The target is an HD domain-containing protein from Actinomycetes.

Target sequence: MSLISWAYDLSEAKLRDALPRRWAHVQGVARQARTLAPVAGSDAELLEAAAILHDIGYAPDLVDTGFHPIDGATYLAKVNAPERLVHLVAHHSYAVYEAELRG

Starting antibody Fv, numbered sequentially along each chain: VH: QVQLKESGPDLVQPSQTLSLTCTVSGFSLTDYDVHWVRQPPGKGLEWVGTLLADGSTNYNSALKSRLSISRDTSKNQVFLKLSSLETEDTAMYYCTRSMLPHQTNQPFDYWGQGTSVTVSS VL: DIQMTQTTSSLSASLGDRVTFSCRASQDINSFVNWYQQKPDGTVKLLIFYADVVKSGVPSRFSGSGSGTDYSLTIANLEQEDFATYFCQQSYSSLTTFGSGTKLEIK

The predicted pose of the binder on its target:
């Protein structure tokens, strides 16, 4: 099982039933991130994982501060996710990284 | 496709050393931790030890003095050696893999079918 | 070492039933609980990780819950393939441990 499969399981568990529109949204963002795989190289899995996970902090059982980037990142840190993934979710940095890759 | 398969003798004598091999495919031993788990007849699962992706090991404290786990990354093999065997070491032995590469304390998402070992004179 | 206790060694149930398996840790393990199914032929499969995350490919009738020291696995609408043994595991410590297992038998 790869980082991507792990990330999808996590996001689905936290969003699908409680926030179905959010779940549909993050899947769309993850599909867009996937189009960058040729340019992202070894970061391709990380970018897609960050995309599918970026809104998990909205999940009712993850809300702590009410600021979803921090609440999502706090949970990911709790479950020992890769440090770069935690950072991308905490700062919602995937959009900036995507823009840099597209040029 | 990720697969793990255990092999080794099915019958060994007390005081001997058990040598088991876990042959893996579909992933690199330098990326994923591999674990040994055993199950005595009629009992539950017991973690034996872990070979971490970096080559270091963690061992069950009850077995540590008799246990050695190692690998040959070029052959995709992880080895279990358990010395000074006792009848209580009779069990099904499984190898299994951590879910994420390079992360500790992960669930085990792929399991071998197990290999049966009987320790008896 | 952290002990994982599954006090019920076996449960009997019928097709279509809802069953719940319990697991208690000897200390707070912060939801680092994983659940495994072992079929009668000995094959082992991860079902739930981090207490409540259902592994891809596992039927939605399986769910997990709990926090602190008390955790549960629930199977709704039991099917024939669900009659197996269920183990909890803590992955909080690098010295991971399993519960003793609960066997689900057909009534």
């Amino acid at each position: 099982m790869s980082l991507i499969s792990w990330a999808y399981d996590l996001s689905e568990a936290k969003l699908r039933d409680a926030l179905p529109r959010r779940w549909a949204h993050v899947q769309g963002v993850a599909r867009q991130a996937r189009t960058l795989a040729p340019v992202a190289g070894s970061d391709a899995e990380l970018l897609e994982a960050a995309a599918i996970l970026h809104d998990i902090g909205y999940a009712p059982d993850l809300v702590d501060t009410g600021f979803h980037p921090i609440d999502g990142a706090t949970y990911l840190a709790k479950v020992n996710a890769p440090e770069r993934l935690v950072h991308l979710v905490a700062h919602h940095s995937y959009a900036v990284y995507e823009a840099e890759l597209r040029g | 496709q990720v697969q793990l398969k255990e092999s080794g003798p099915d019958l060994v004598q007390p005081s001997q050393t058990l040598s088991l091999t876990c042959t893996v495919s579909g992933f690199s031993l330098t990326d994923y931790d591999v674990h040994w788990v055993r199950q005595p007849p009629g009992k539950g699962l017991e973690w034996v030890g872990t070979l971490l992706a970096d080559g270091s090991t963690n061992y069950n404290s009850a077995l540590k003095s008799r246990l050695s786990i190692s690998r040959d990354t070029s052959k995709n093999q992880v080895f279990l050696k358990l010395s000074s065997l006792e009848t209580e070491d009779t069990a099904m032995y499984y190898c299994t893999r951590s879910m994420l590469p390079h992360q500790t304390n992960q669930p085990f998402d792929y399991w071998g079918q197990g290999t049966s070992v009987t320790v008896s004179s | 070492d952290i002990q994982m206790t599954q006090t019920t060694s076996s449960l009997s149930a019928s097709l279509g039933d809802r069953v719940t398996f319990s697991c208690r840790a000897s200390q707070d393990i912060n939801s680092f609980v994983n659940w495994y199914q072992q079929k009668p032929d000995g094959t082992v499969k991860l079902l739930i990780f981090y207490a409540d995350v259902v592994k891809s490919g596992v039927p939605s009738r399986f769910s997990g819950s709990g926090s602190g020291t008390d955790y549960s696995l629930t199977i709704a609408n039991l099917e024939q393939e669900d009659f197996a043994t269920y183990f909890c595991q803590q992955s909080y410590s690098s010295l991971t441990t399993f519960g003793s297992g609960t066997k689900l038998e057909i009534k």

However plausible, all structures and binding effects here are predictions, not measurements.

## Variant 1: CDR-H3 and CDR-L2

Problem: Do heavy Q103Y and light S56R reduce the predicted hold on the target?

Solution: Yes, greatly, so the starting design remains the parent. Heavy Q103 grazed the target's N80–P82 loop, and light S56 made a backbone hydrogen bond to target D9. Both replacements are bulkier, but the variant cannot be placed reliably, leaving the cause unknown.

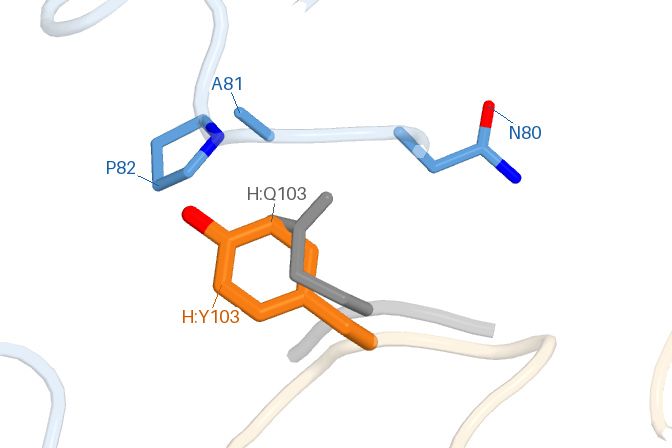
Heavy Q103Y by target N80, A81 and P82, with the old side chain gray, the new orange and the target blue. These views use one predicted model apiece and draw its polar contacts as dashes; some don't hold up in repeat predictions, and the text doesn't count them.

## Variant 2: CDR-L1 and CDR-L2

Problem: Can we order light N30D with light V54L without worrying about losing binding?

Solution: Yes, predicted binding improves, and both carry forward. Light N30 packed against target K78; the negatively charged aspartate adds a salt bridge and a backbone hydrogen bond there. Light 54 only brushes target D9 either way, while heavy Q103 gains packing on target N80. Neither substitution can be credited alone.

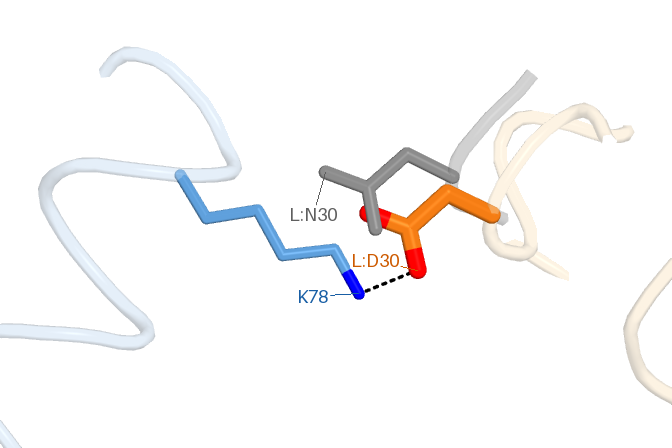
Light N30D beside target K78.

## Variant 3: CDR-H3

Problem: Does heavy T104H improve binding, or is it a liability?

Solution: Neither; it is predicted to be about neutral, and the parent stays. Histidine keeps threonine's backbone hydrogen bond to target N80 and adds packing and further hydrogen bonding. Heavy Q103 loses its packing on that same residue, perhaps cancelling the gain.

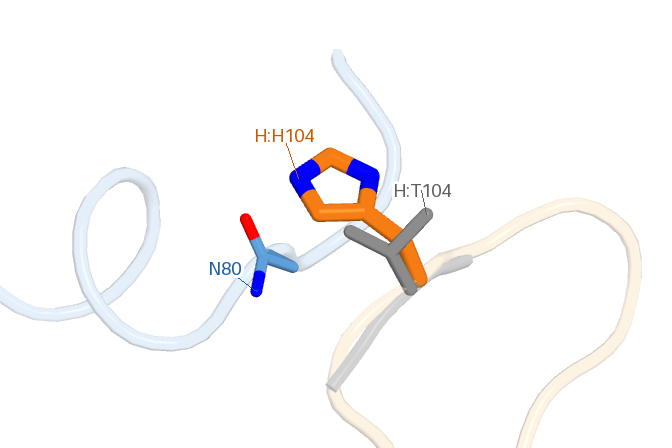
Heavy T104H beside target N80.

## Variant 4: CDR-H3 and CDR-L1

Problem: Is heavy N105F with light D30E predicted to improve on the parent?

Solution: No, it is a large step backward, and is dropped. Light E30 keeps only the backbone hydrogen bond to target K78. Heavy 105 hardly reaches target N80 before or after, yet heavy Q103 and T104 lose their contacts there. The bulky phenylalanine may disturb CDR-H3.

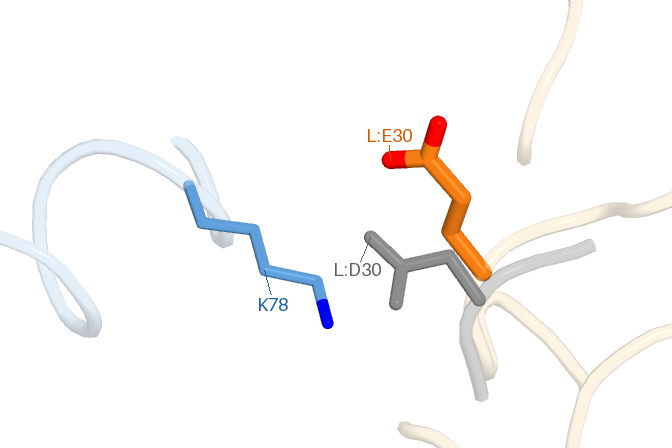
Light D30E beside target K78.

## Variant 5: CDR-L1

Problem: Can light F32L be regarded as beneficial for engaging the target?

Solution: Yes, it is predicted to help, and joins the parent. Leucine packs against target K78 and V79, as phenylalanine did. Among other shifts, heavy Q106 gains a hydrogen bond to target N80's backbone, and heavy Q103 moves its packing to target P82. A smaller hydrophobic side chain may let CDR-H3 settle better.

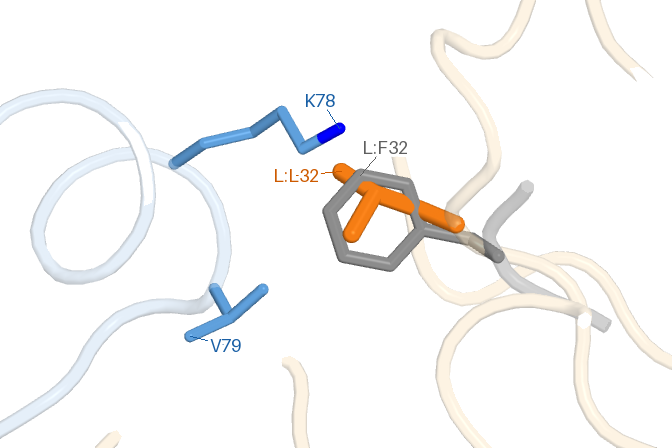
Light F32L beside target K78 and V79.

## Variant 6: CDR-L1 and CDR-L3

Problem: If built, would light V33L with light S91T beat the parent at binding?

Solution: Probably not; they are predicted to be about even, so the parent stays. Neither position touches the target consistently, before or after, which may explain why slightly larger side chains matter little.

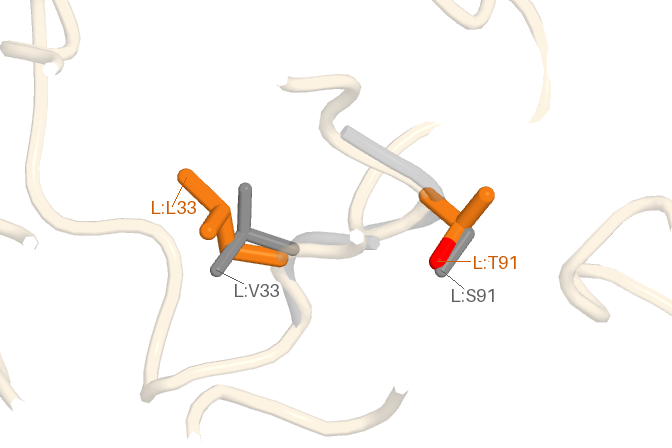
Light V33L and S91T, with no target residue close enough to draw.

## Variant 7: CDR-H3 and CDR-L1

Problem: Do heavy L100R and light D30N loosen the modelled grip?

Solution: Yes, severely; neither is kept, and no dependable pose emerges. Heavy L100 packed against target L3 and W6, a hydrophobic helix surface that probably suits arginine poorly. Light D30N also removes the charge that paired with target K78, although the starting design docked with asparagine there.

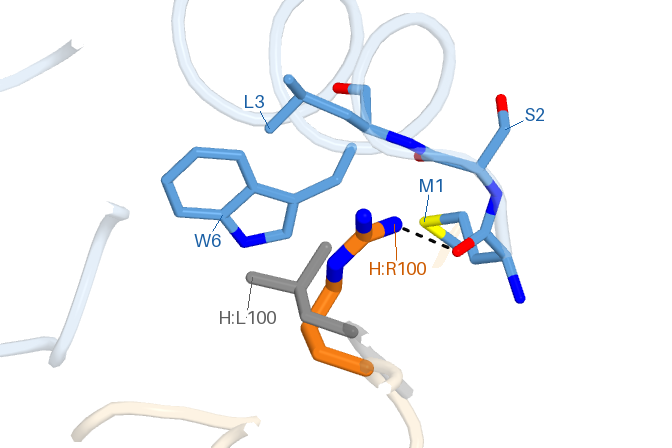
Heavy L100R near target M1, S2, L3 and W6.

## Variant 8: CDR-L2

Problem: Can we order light Y50I with light S56N without risking binding?

Solution: Yes, predicted binding holds roughly steady, though the parent stays. Light Y50 hydrogen-bonded to target W6 and packed against W6 and V79; isoleucine keeps only V79. Light N56 retains just the backbone hydrogen bond to target D9. New hydrogen bonds from heavy Y32 and R97 to target S2 may compensate.

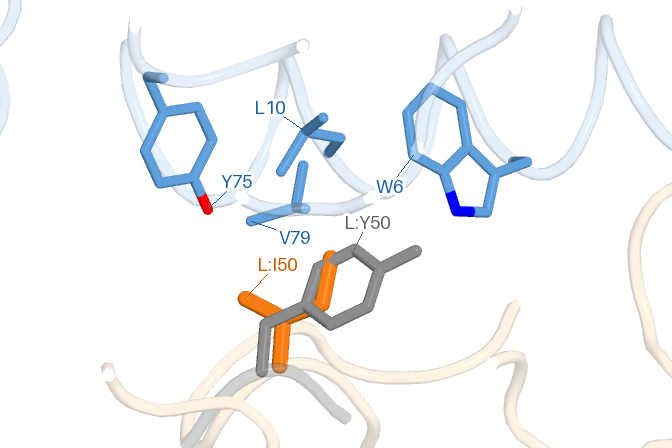
Light Y50I among target W6, L10, Y75 and V79.

## Variant 9: CDR-L1 and CDR-L2

Problem: Is light L32Y with light Y50F an asset or a liability?

Solution: The pair is a serious predicted liability, and is discarded. Light Y32 trades packing on target K78 and V79 for a hydrogen bond to K78's backbone. Light F50, lacking the hydroxyl, leaves target W6 and packs against Y75, K78 and V79. Heavy Q106 loses its hydrogen bonds to the target backbone, possibly because a ring at light 32 fits less well.

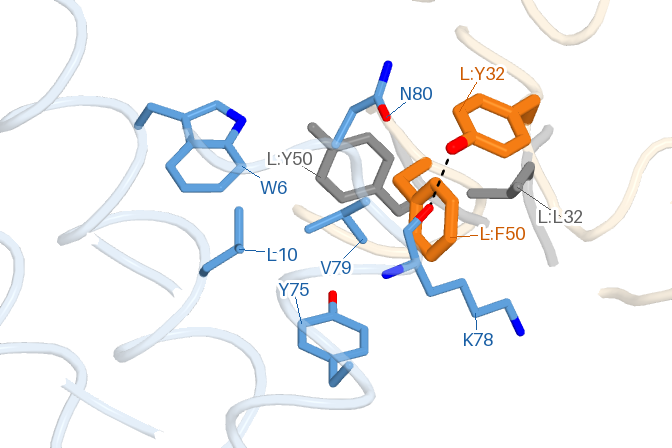
Light Y50F and L32Y among target W6, L10, Y75, K78, V79 and N80.

## Variant 10: CDR-H3 and CDR-L2

Problem: Is heavy L100E with light D52N predicted to be an improvement?

Solution: No, it falls far behind the parent, which stays. No trustworthy pose is found. Glutamate, like arginine earlier, puts charge where leucine met target L3 and W6. Light D52N removes a salt bridge to target K14, along with possible repulsion from target D61. Either substitution could be responsible.

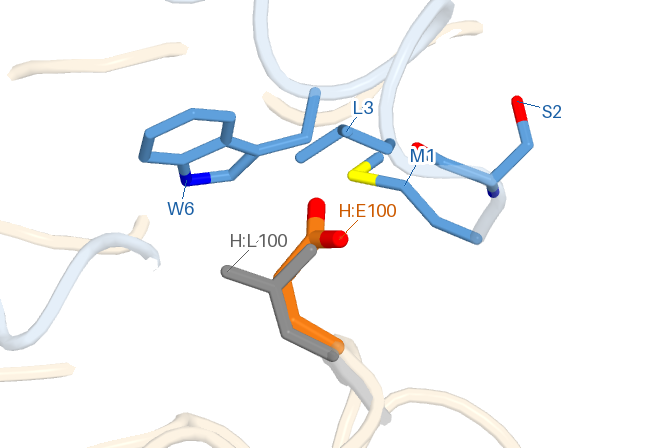
Heavy L100E, overlaid on the parent's pose, near target M1, S2, L3 and W6.

## Variant 11: CDR-H3 and CDR-L2

Problem: Can heavy Q106S with light Y50M be considered beneficial?

Solution: No, the pair is predicted to be highly detrimental, and is dropped. Heavy Q106 hydrogen-bonded to the backbone of target V79 and N80; serine, probably too short, makes no lasting contact. Light M50 packs against target W6, L10, Y75 and V79 but loses the W6 hydrogen bond. Since variant 8 tolerated losing that bond, suspicion leans toward Q106S.

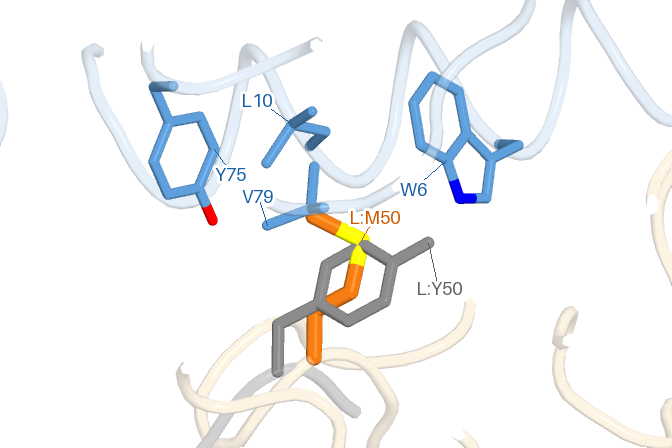
Light Y50M among target W6, L10, Y75 and V79.

## Variant 12: CDR-H3

Problem: Would heavy L100I with heavy Q103Y outbind the parent?

Solution: Probably not; it is predicted to fall short, so the parent stays. Isoleucine preserves the packing on target L3 and W6. Tyrosine loses glutamine's packing on target P82 and merely skims N80, A81 and E83. Both variants containing Q103Y fare worse, suggesting a poor fit, though neither isolates it.

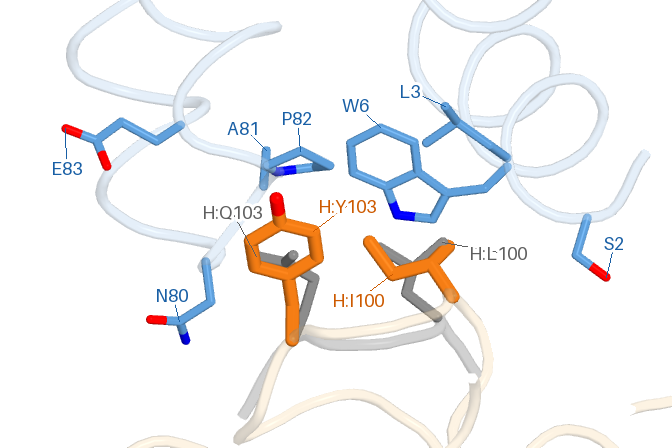
Heavy L100I and Q103Y near target S2, L3, W6 and N80–E83.

## Variant 13: CDR-H2 and CDR-H3

Problem: Do heavy L52Y and heavy H102G weaken the predicted hold?

Solution: No, it becomes firmer, and both carry forward. Neither position makes sustained target contact, before or after. Elsewhere, heavy Y32 and R97 gain hydrogen bonds to target S2, while contacts with target M1 are lost. Similar shifts accompanied variants that did not improve, so the contacts leave this gain unexplained.

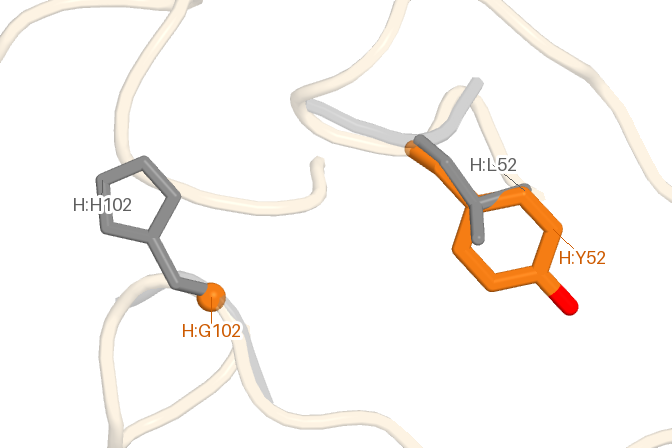
Heavy L52Y and H102G, with no target residue close enough to draw.

## Variant 14: CDR-L2

Problem: Can we order light Y50R without fear of losing binding?

Solution: No, predicted binding drops sharply, and tyrosine stays. The variant has no convincing pose. Light Y50 lay against target W6 and V79, hydrogen-bonding to W6, and this largely hydrophobic site probably accommodates a charge badly.

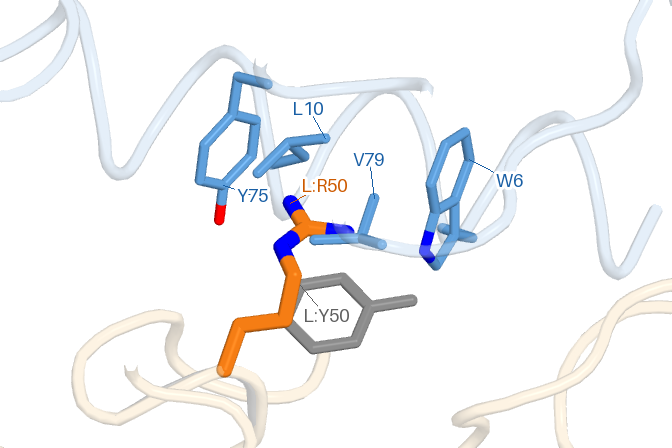
Light Y50R, overlaid on the parent's pose, among target W6, L10, Y75 and V79.

## Variant 15: CDR-L1

Problem: Does light D30E help or hurt binding?

Solution: Neither; it is predicted to be roughly neutral, and aspartate stays. Glutamate keeps the backbone hydrogen bond to target K78 but loses the packing and salt bridge, which therefore seem dispensable. This points toward heavy N105F as the problem in variant 4, although the parent differed.

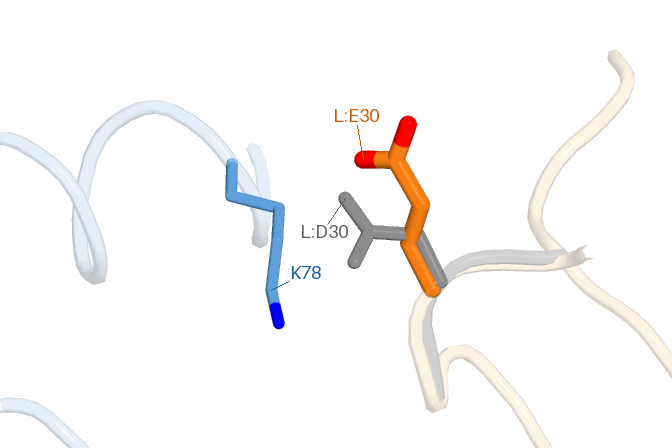
Light D30E beside target K78.

## What the target wants

The best design is variant 13, carrying light N30D, F32L and V54L with heavy L52Y and H102G. It is predicted to bind far better than the start, with a confidently modelled interface.

Final sequence: VH: QVQLKESGPDLVQPSQTLSLTCTVSGFSLTDYDVHWVRQPPGKGLEWVGTLYADGSTNYNSALKSRLSISRDTSKNQVFLKLSSLETEDTAMYYCTRSMLPGQTNQPFDYWGQGTSVTVSS VL: DIQMTQTTSSLSASLGDRVTFSCRASQDIDSLVNWYQQKPDGTVKLLIFYADVLKSGVPSRFSGSGSGTDYSLTIANLEQEDFATYFCQQSYSSLTTFGSGTKLEIK

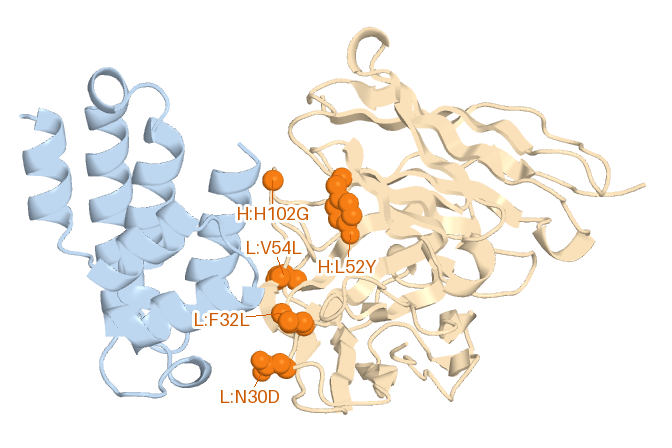
The final complex, with the target pale blue, the binder pale orange and side chains that differ from the start as orange spheres.

The predictions favor uncharged, hydrophobic side chains against the target's helices: leucine at heavy 100 on L3 and W6, tyrosine at light 50 on W6 and V79, and leucine over phenylalanine at light 32 on K78 and V79. Heavy M99 and light F49 and V53 complete this surface.

Around it, they favor keeping polar partners: an acidic residue at light 30 by target K78, light D52 by target K14, heavy Y32 and R97 at target S2, and glutamines at heavy 103 and 106 for the target's V79–A81 backbone.

They most clearly disfavor arginine at light 50. On evidence from paired substitutions, they also argue against charge at heavy 100, aromatic rings at heavy 103 and 105, and shortening heavy 106.